Interviewer: What is the target?

Designer: A bacterial transporter, possibly just one domain of it. The site lies on its helices.

Interviewer: The binder is a nanobody, and both chains are numbered sequentially.

Target: MQEQPNNPLHGVKLADILDTLVNHYGWDELGDRIKINCFNSNPTIKSSLKFLRRTPWAREKVERLYLKTIKK

Starting design: EVQLVESGGGLVQPGGSLRLSCAASGGGGSLNYVGWFRQAPGKEREFVAAIDTIFGSTAYADSVKGRFTISADNSKNTAYLQMNSLKPEDTAVYYCAKKFGGEYSDWGQGTLVTVSS

Computed backbone of the complex, before any changes:
Amino acid sequence: MQEQPNNPLHGVKLADILDTLVNHYGWDELGDRIKINCFNSNPTIKSSLKFLRRTPWAREKVERLYLKTIKK
Amino acid sequence: EVQLVESGGGLVQPGGSLRLSCAASGGGGSLNYVGWFRQAPGKEREFVAAIDTIFGSTAYADSVKGRFTISADNSKNTAYLQMNSLKPEDTAVYYCAKKFGGEYSDWGQGTLVTVSS
Repeated sequence: MQEQPNNPLHGVKLADILDTLVNHYGWDELGDRIKINCFNSNPTIKSSLKFLRRTPWAREKVERLYLKTIKK
Repeated sequence: EVQLVESGGGLVQPGGSLRLSCAASGGGGSLNYVGWFRQAPGKEREFVAAIDTIFGSTAYADSVKGRFTISADNSKNTAYLQMNSLKPEDTAVYYCAKKFGGEYSDWGQGTLVTVSS
């Protein structure tokens, strides 16, 4: 993963990003916006974090959605 | 783990106003998503209002829309519920709760609001 000089997520934990999105959208809406199996089949913070930490493309989608949402 | 303490309850006349506070402490202390609930004697606990402190979005029960306003001060780790135009049916114990992973899991002990002549 390439680190950018002005990363707006610097110091923000992935767990907190995910919790924020889940509390805002709910698992159903989150799964509609980001099509990955861990959001649609018995989703939990723990299982989703495990997948996201090992899956850069999925993590990037989650981080991008978070940034889009906080700009509103 | 976070500890939540509600305050600001009391006795008020119909049409009056009260401001409730929910202060968070311990366990990182952050109030990322906070809800207010209430429970009248003999009734089930019901949703009143919620705020997402990261995105700034709010939600209200239909019975309180236009009368109650939820807000938060992240610098004080405190959420507020401004209650205006109070009615006798608003009488209840009011609880704040923190949401995590899509569920409200940390609850305060409650503050009593009585609206009576």

How do they meet?

Designer: Every structure and binding change here is computed, not measured. The binder's CDR3, K99 through G102, meets target D19, N23 and I45. Y33 in CDR1 rests on target N23, while I54 and F55 in CDR2 together cover target T20, H24, Y66, T69 and I70.

Interviewer: What does the substitution F100L do?

Designer: It gives a poorer predicted binder. The phenylalanine lies against target D19 and I45, whereas the leucine candidate cannot be placed reliably. A flat ring may suit that surface better than a branched chain.

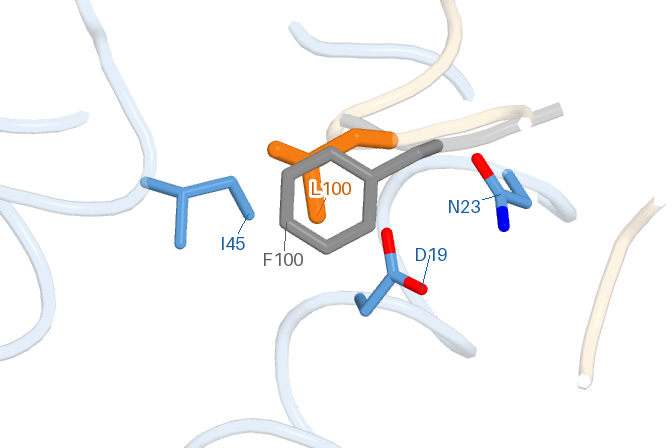
F100L beside target D19, N23 and I45, with the old side chain gray, the new one orange and target residues blue. Dashes in these pictures mark polar contacts in a single prediction; the text goes by what most predictions agree on, which may be fewer bonds.

Interviewer: And F55D with K99H?

Designer: This candidate is a poorer predicted binder than the start, with an uncertain position. Aspartate brings charge to a partly hydrophobic patch, and histidine replaces a lysine that hydrogen-bonds to target N23. Either could be responsible.

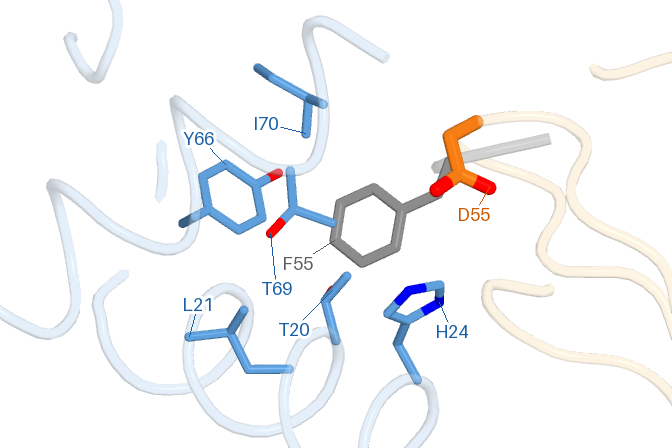
F55D, overlaid on the earlier pose, with target T20, H24, Y66, T69 and I70.

Interviewer: What about Y33H with F55V?

Designer: The result is a far better predicted binder and becomes the current lead. Histidine rests on target N23 as tyrosine does. Valine touches only target H24 and T69, giving up T20, Y66 and I70. A smaller side chain may let the loop settle more easily, though this pair alone cannot assign credit.

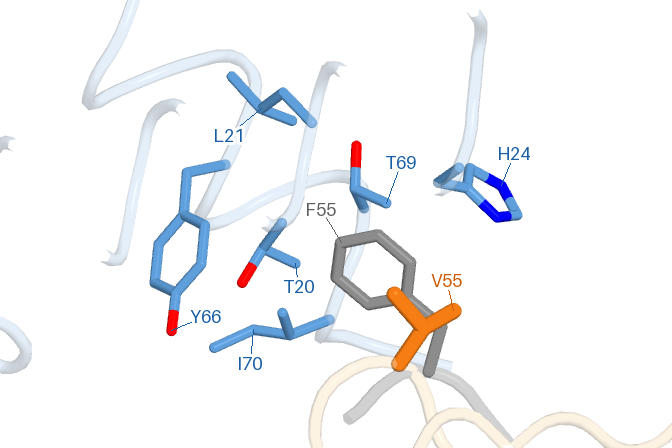
F55V among target T20, H24, Y66, T69 and I70.

Interviewer: Suppose V55F restores the ring.

Designer: That makes a far poorer predicted binder. Valine's fit against target H24 and T69 gives way to an unresolved arrangement. Since only position 55 changes, valine is clearly preferred here, at least alongside binder H33.

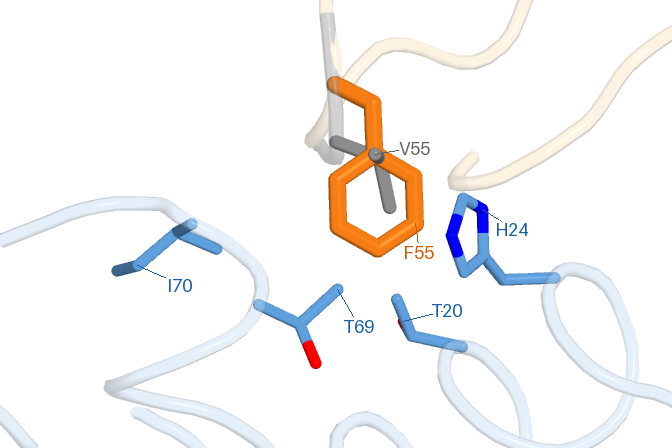
V55F near target T20, H24, T69 and I70.

Interviewer: How do G101N and G102N fare together?

Designer: They yield a far poorer predicted binder. In the current lead, G101's backbone hydrogen-bonds to target D19 and N23, and G102's to N23. The candidate has no dependable placement, perhaps because side chains hinder that close approach.

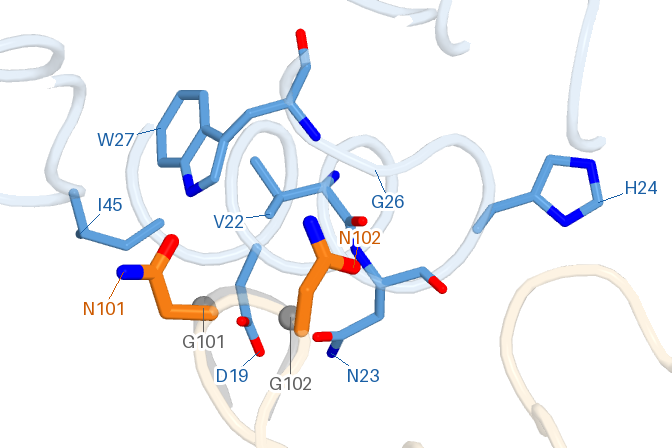
G101N and G102N, overlaid on the earlier pose, near target D19, V22, N23 and W27.

Interviewer: And K99L?

Designer: A far poorer predicted binder, with no clear docking position. K99 lies against target N23 and hydrogen-bonds to it through both backbone and side chain. Leucine lacks the amino group that reaches the target's backbone, which probably matters.

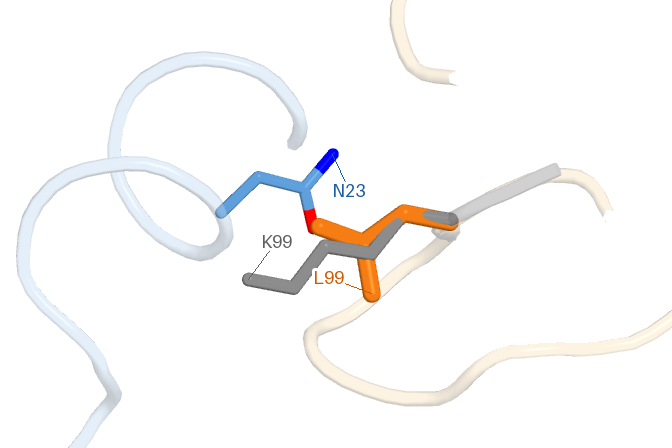
K99L beside target N23.

Interviewer: What happens with I54Y and G101N?

Designer: Together they make a far poorer predicted binder, whose contacts are uncertain. I54 normally sits against target T20 and Y66, and G101 bonds to D19 and N23. Both substitutions add bulk, so crowding at either is plausible.

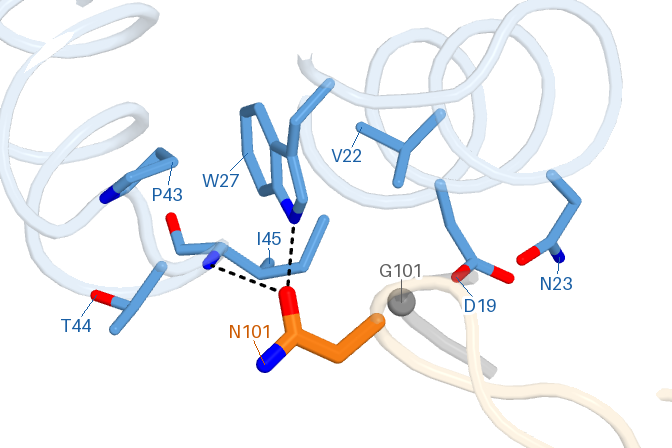
G101N near target D19, V22, N23, W27 and I45.

Interviewer: Take F100I with G102F.

Designer: This is a far poorer predicted binder, and it finds no convincing fit. The ring against target D19 and I45 disappears, while another appears where glycine's backbone meets N23. Their effects cannot be separated.

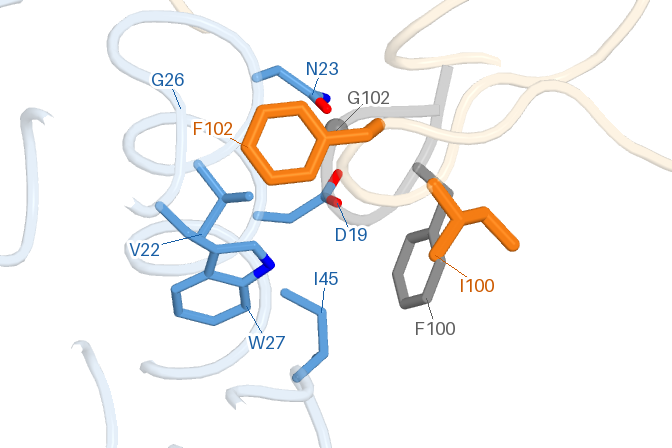
F100I and G102F near target D19, V22, N23, W27 and I45.

Interviewer: What of V55F with G101A?

Designer: The pair gives a far poorer predicted binder. Neither valine's contacts with target H24 and T69 nor glycine's bonds to D19 and N23 have trustworthy counterparts. V55F is damaging alone, so this says little about alanine.

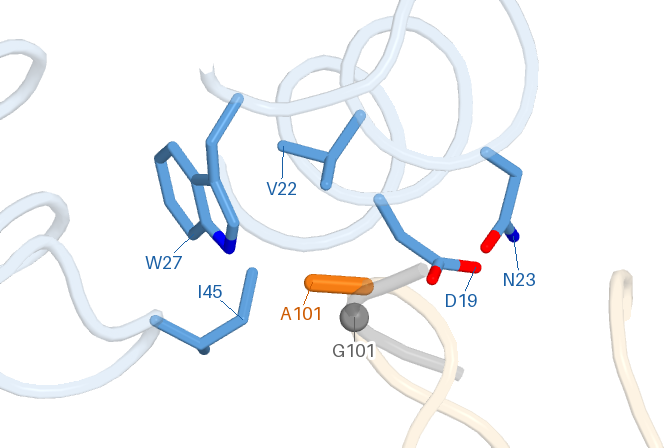
G101A near target D19, V22, N23, W27 and I45.

Interviewer: And H33Y with F100Y?

Designer: That candidate is a better predicted binder and takes over as the current lead, keeping V55. Position 33 still rests on target N23, and position 100 on D19 and I45. Tyrosine offers a ring with a polar tip, reasonable for this mixed surface, but the unchanged partners do not explain the gain.

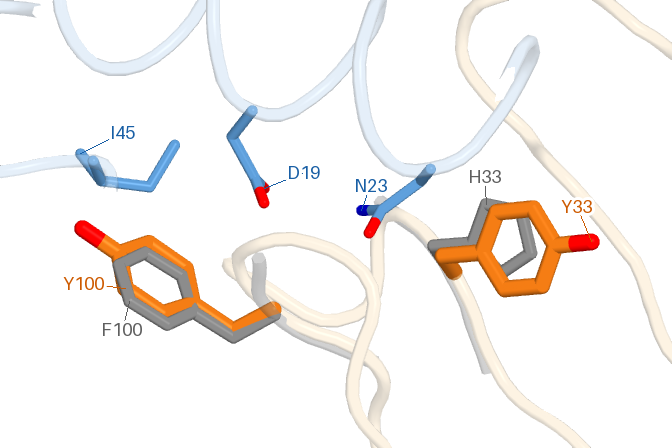
H33Y and F100Y with target D19, N23 and I45.

Interviewer: How about S57K with G102F?

Designer: Out comes a far poorer predicted binder, its placement in doubt. S57 in CDR2 only grazes target H24, whereas G102 hydrogen-bonds to N23. I suspect the phenylalanine, but the lysine could contribute.

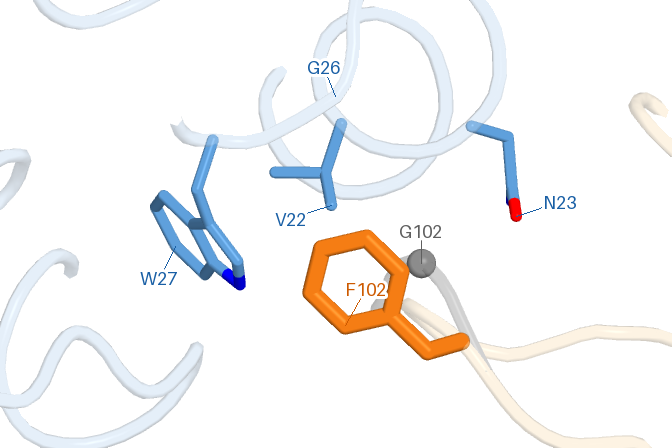
G102F near target V22, N23, G26 and W27.

Interviewer: And S57D with Y100F?

Designer: It is a comparable predicted binder, so the current lead stays. Aspartate skims target H24 just as serine does, and phenylalanine keeps the contacts with D19 and I45. The hydroxyl at 100 seems dispensable, unless the substitutions offset each other.

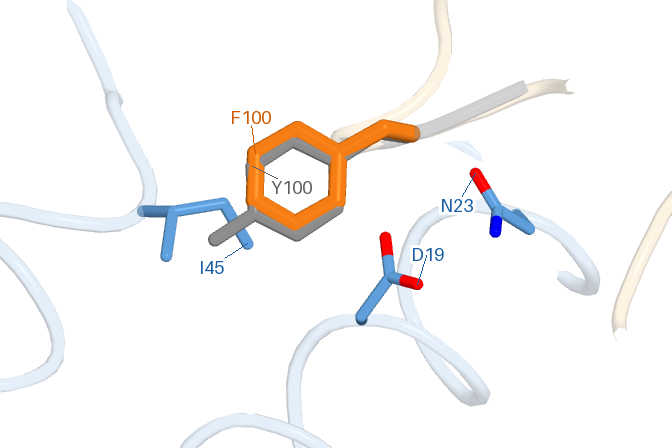
Y100F beside target D19, N23 and I45.

Interviewer: What does G101M do?

Designer: It produces a poorer predicted binder. In the current lead, glycine's backbone bonds to target D19 and W27. Methionine keeps the D19 bond, trades W27 for N23, and lies against A15, L18, D19 and I45. The added contact brings no benefit, possibly because the loop needs glycine's flexibility.

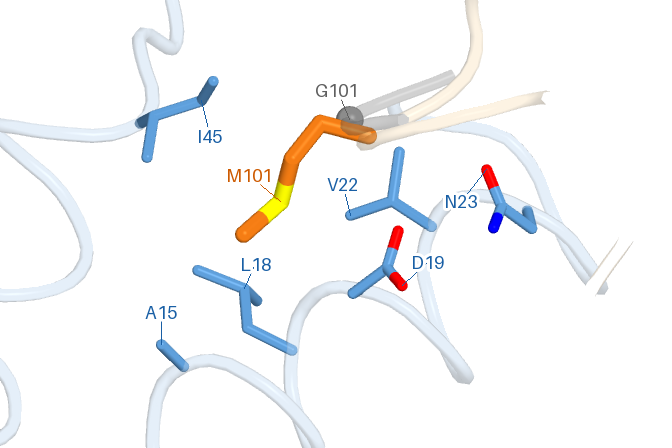
G101M among target A15, L18, D19, V22, N23 and I45.

Interviewer: And G102L?

Designer: On its own, it makes a far poorer predicted binder. Glycine's backbone bond to target N23 gives way to an ill-defined complex. As with the asparagine and phenylalanine candidates, there may be no room for a sizeable side chain.

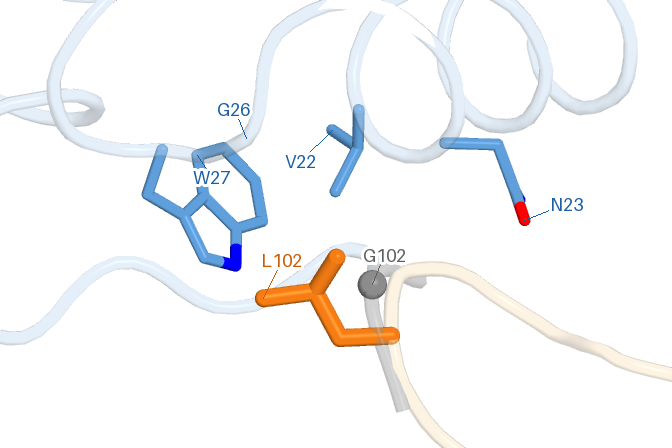
G102L near target V22, N23, G26 and W27.

Interviewer: Consider Y33K with Y100W.

Designer: We get a far poorer predicted binder that cannot be positioned with confidence. A flexible, charged chain replaces the ring on target N23, and a larger ring replaces the one on D19 and I45. Either might spoil the fit.

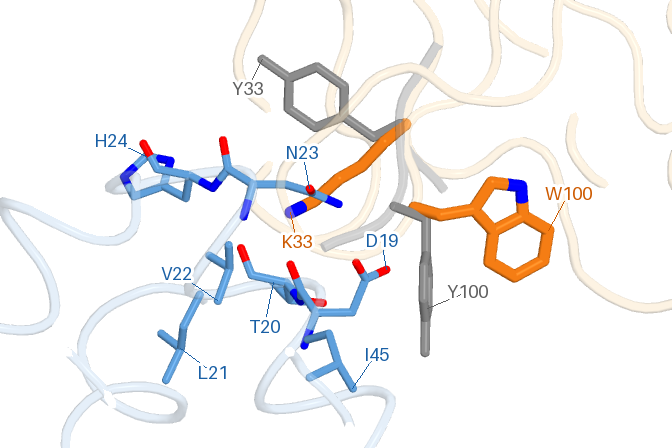
Y33K and Y100W, overlaid on the earlier pose, near target D19, T20, N23, H24 and I45.

Interviewer: What about D52G?

Designer: It is a better predicted binder and becomes the current lead. The CDR2 aspartate only brushes target T20 and H24, and glycine makes no lasting contact. However, binder N32 in CDR1 gains hydrogen bonds to target T20 and N23. Removing the charged side chain may let the neighbouring loop move into place.

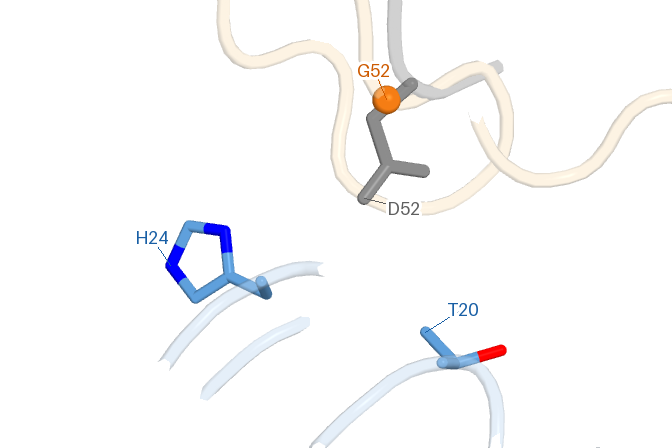
D52G near target T20 and H24.

Interviewer: And K99D?

Designer: The charge reversal leaves a far poorer predicted binder, with no settled orientation. Aspartate is short and cannot donate lysine's hydrogen bond to the backbone of target N23. Leucine and histidine also lack that long, amine-tipped chain, which suggests it matters.

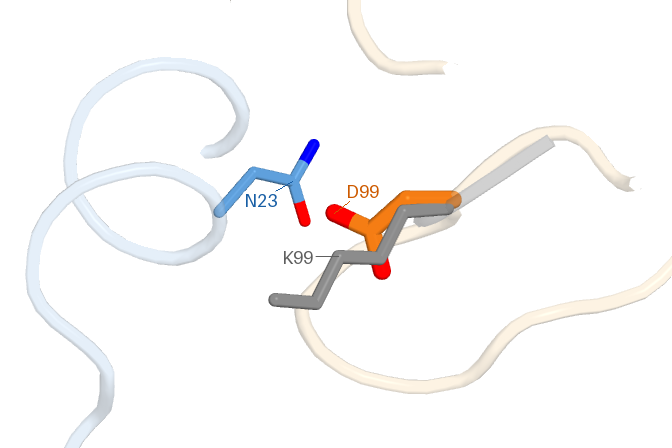
K99D, overlaid on the earlier pose, beside target N23.

Interviewer: Which design comes out best overall?

Designer: The one carrying D52G, F55V and F100Y. It is a far better predicted binder than the start, though its modelled interface is only moderately certain.

Final design: EVQLVESGGGLVQPGGSLRLSCAASGGGGSLNYVGWFRQAPGKEREFVAAIGTIVGSTAYADSVKGRFTISADNSKNTAYLQMNSLKPEDTAVYYCAKKYGGEYSDWGQGTLVTVSS

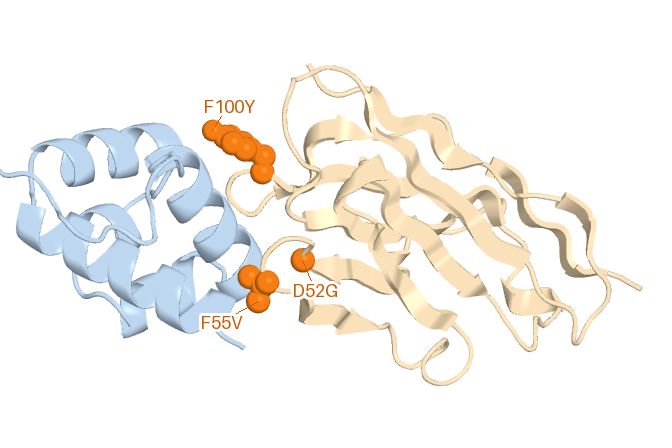
The final complex, with the target pale blue, the binder pale orange and side chains that differ from the start as orange spheres.

Interviewer: So what does this target want from a binder?

Designer: The predictions favor a binder gathered around target N23, which meets binder N32, Y33, K99 and G102. They favor lysine at 99 and glycines at 101 and 102, whose backbones bond to target D19, W27 and N23. Position 100 suits tyrosine or phenylalanine against target D19 and I45, and position 33 suits a ring, with tyrosine in the best design.

In CDR2 they favor compact residues: valine at 55 against target H24 and T69, and glycine at 52, with I54 retained against T20. They disfavor phenylalanine at 55, leucine at 100, replacing K99, and adding bulk at the CDR3 glycines, even when it touches more of the target.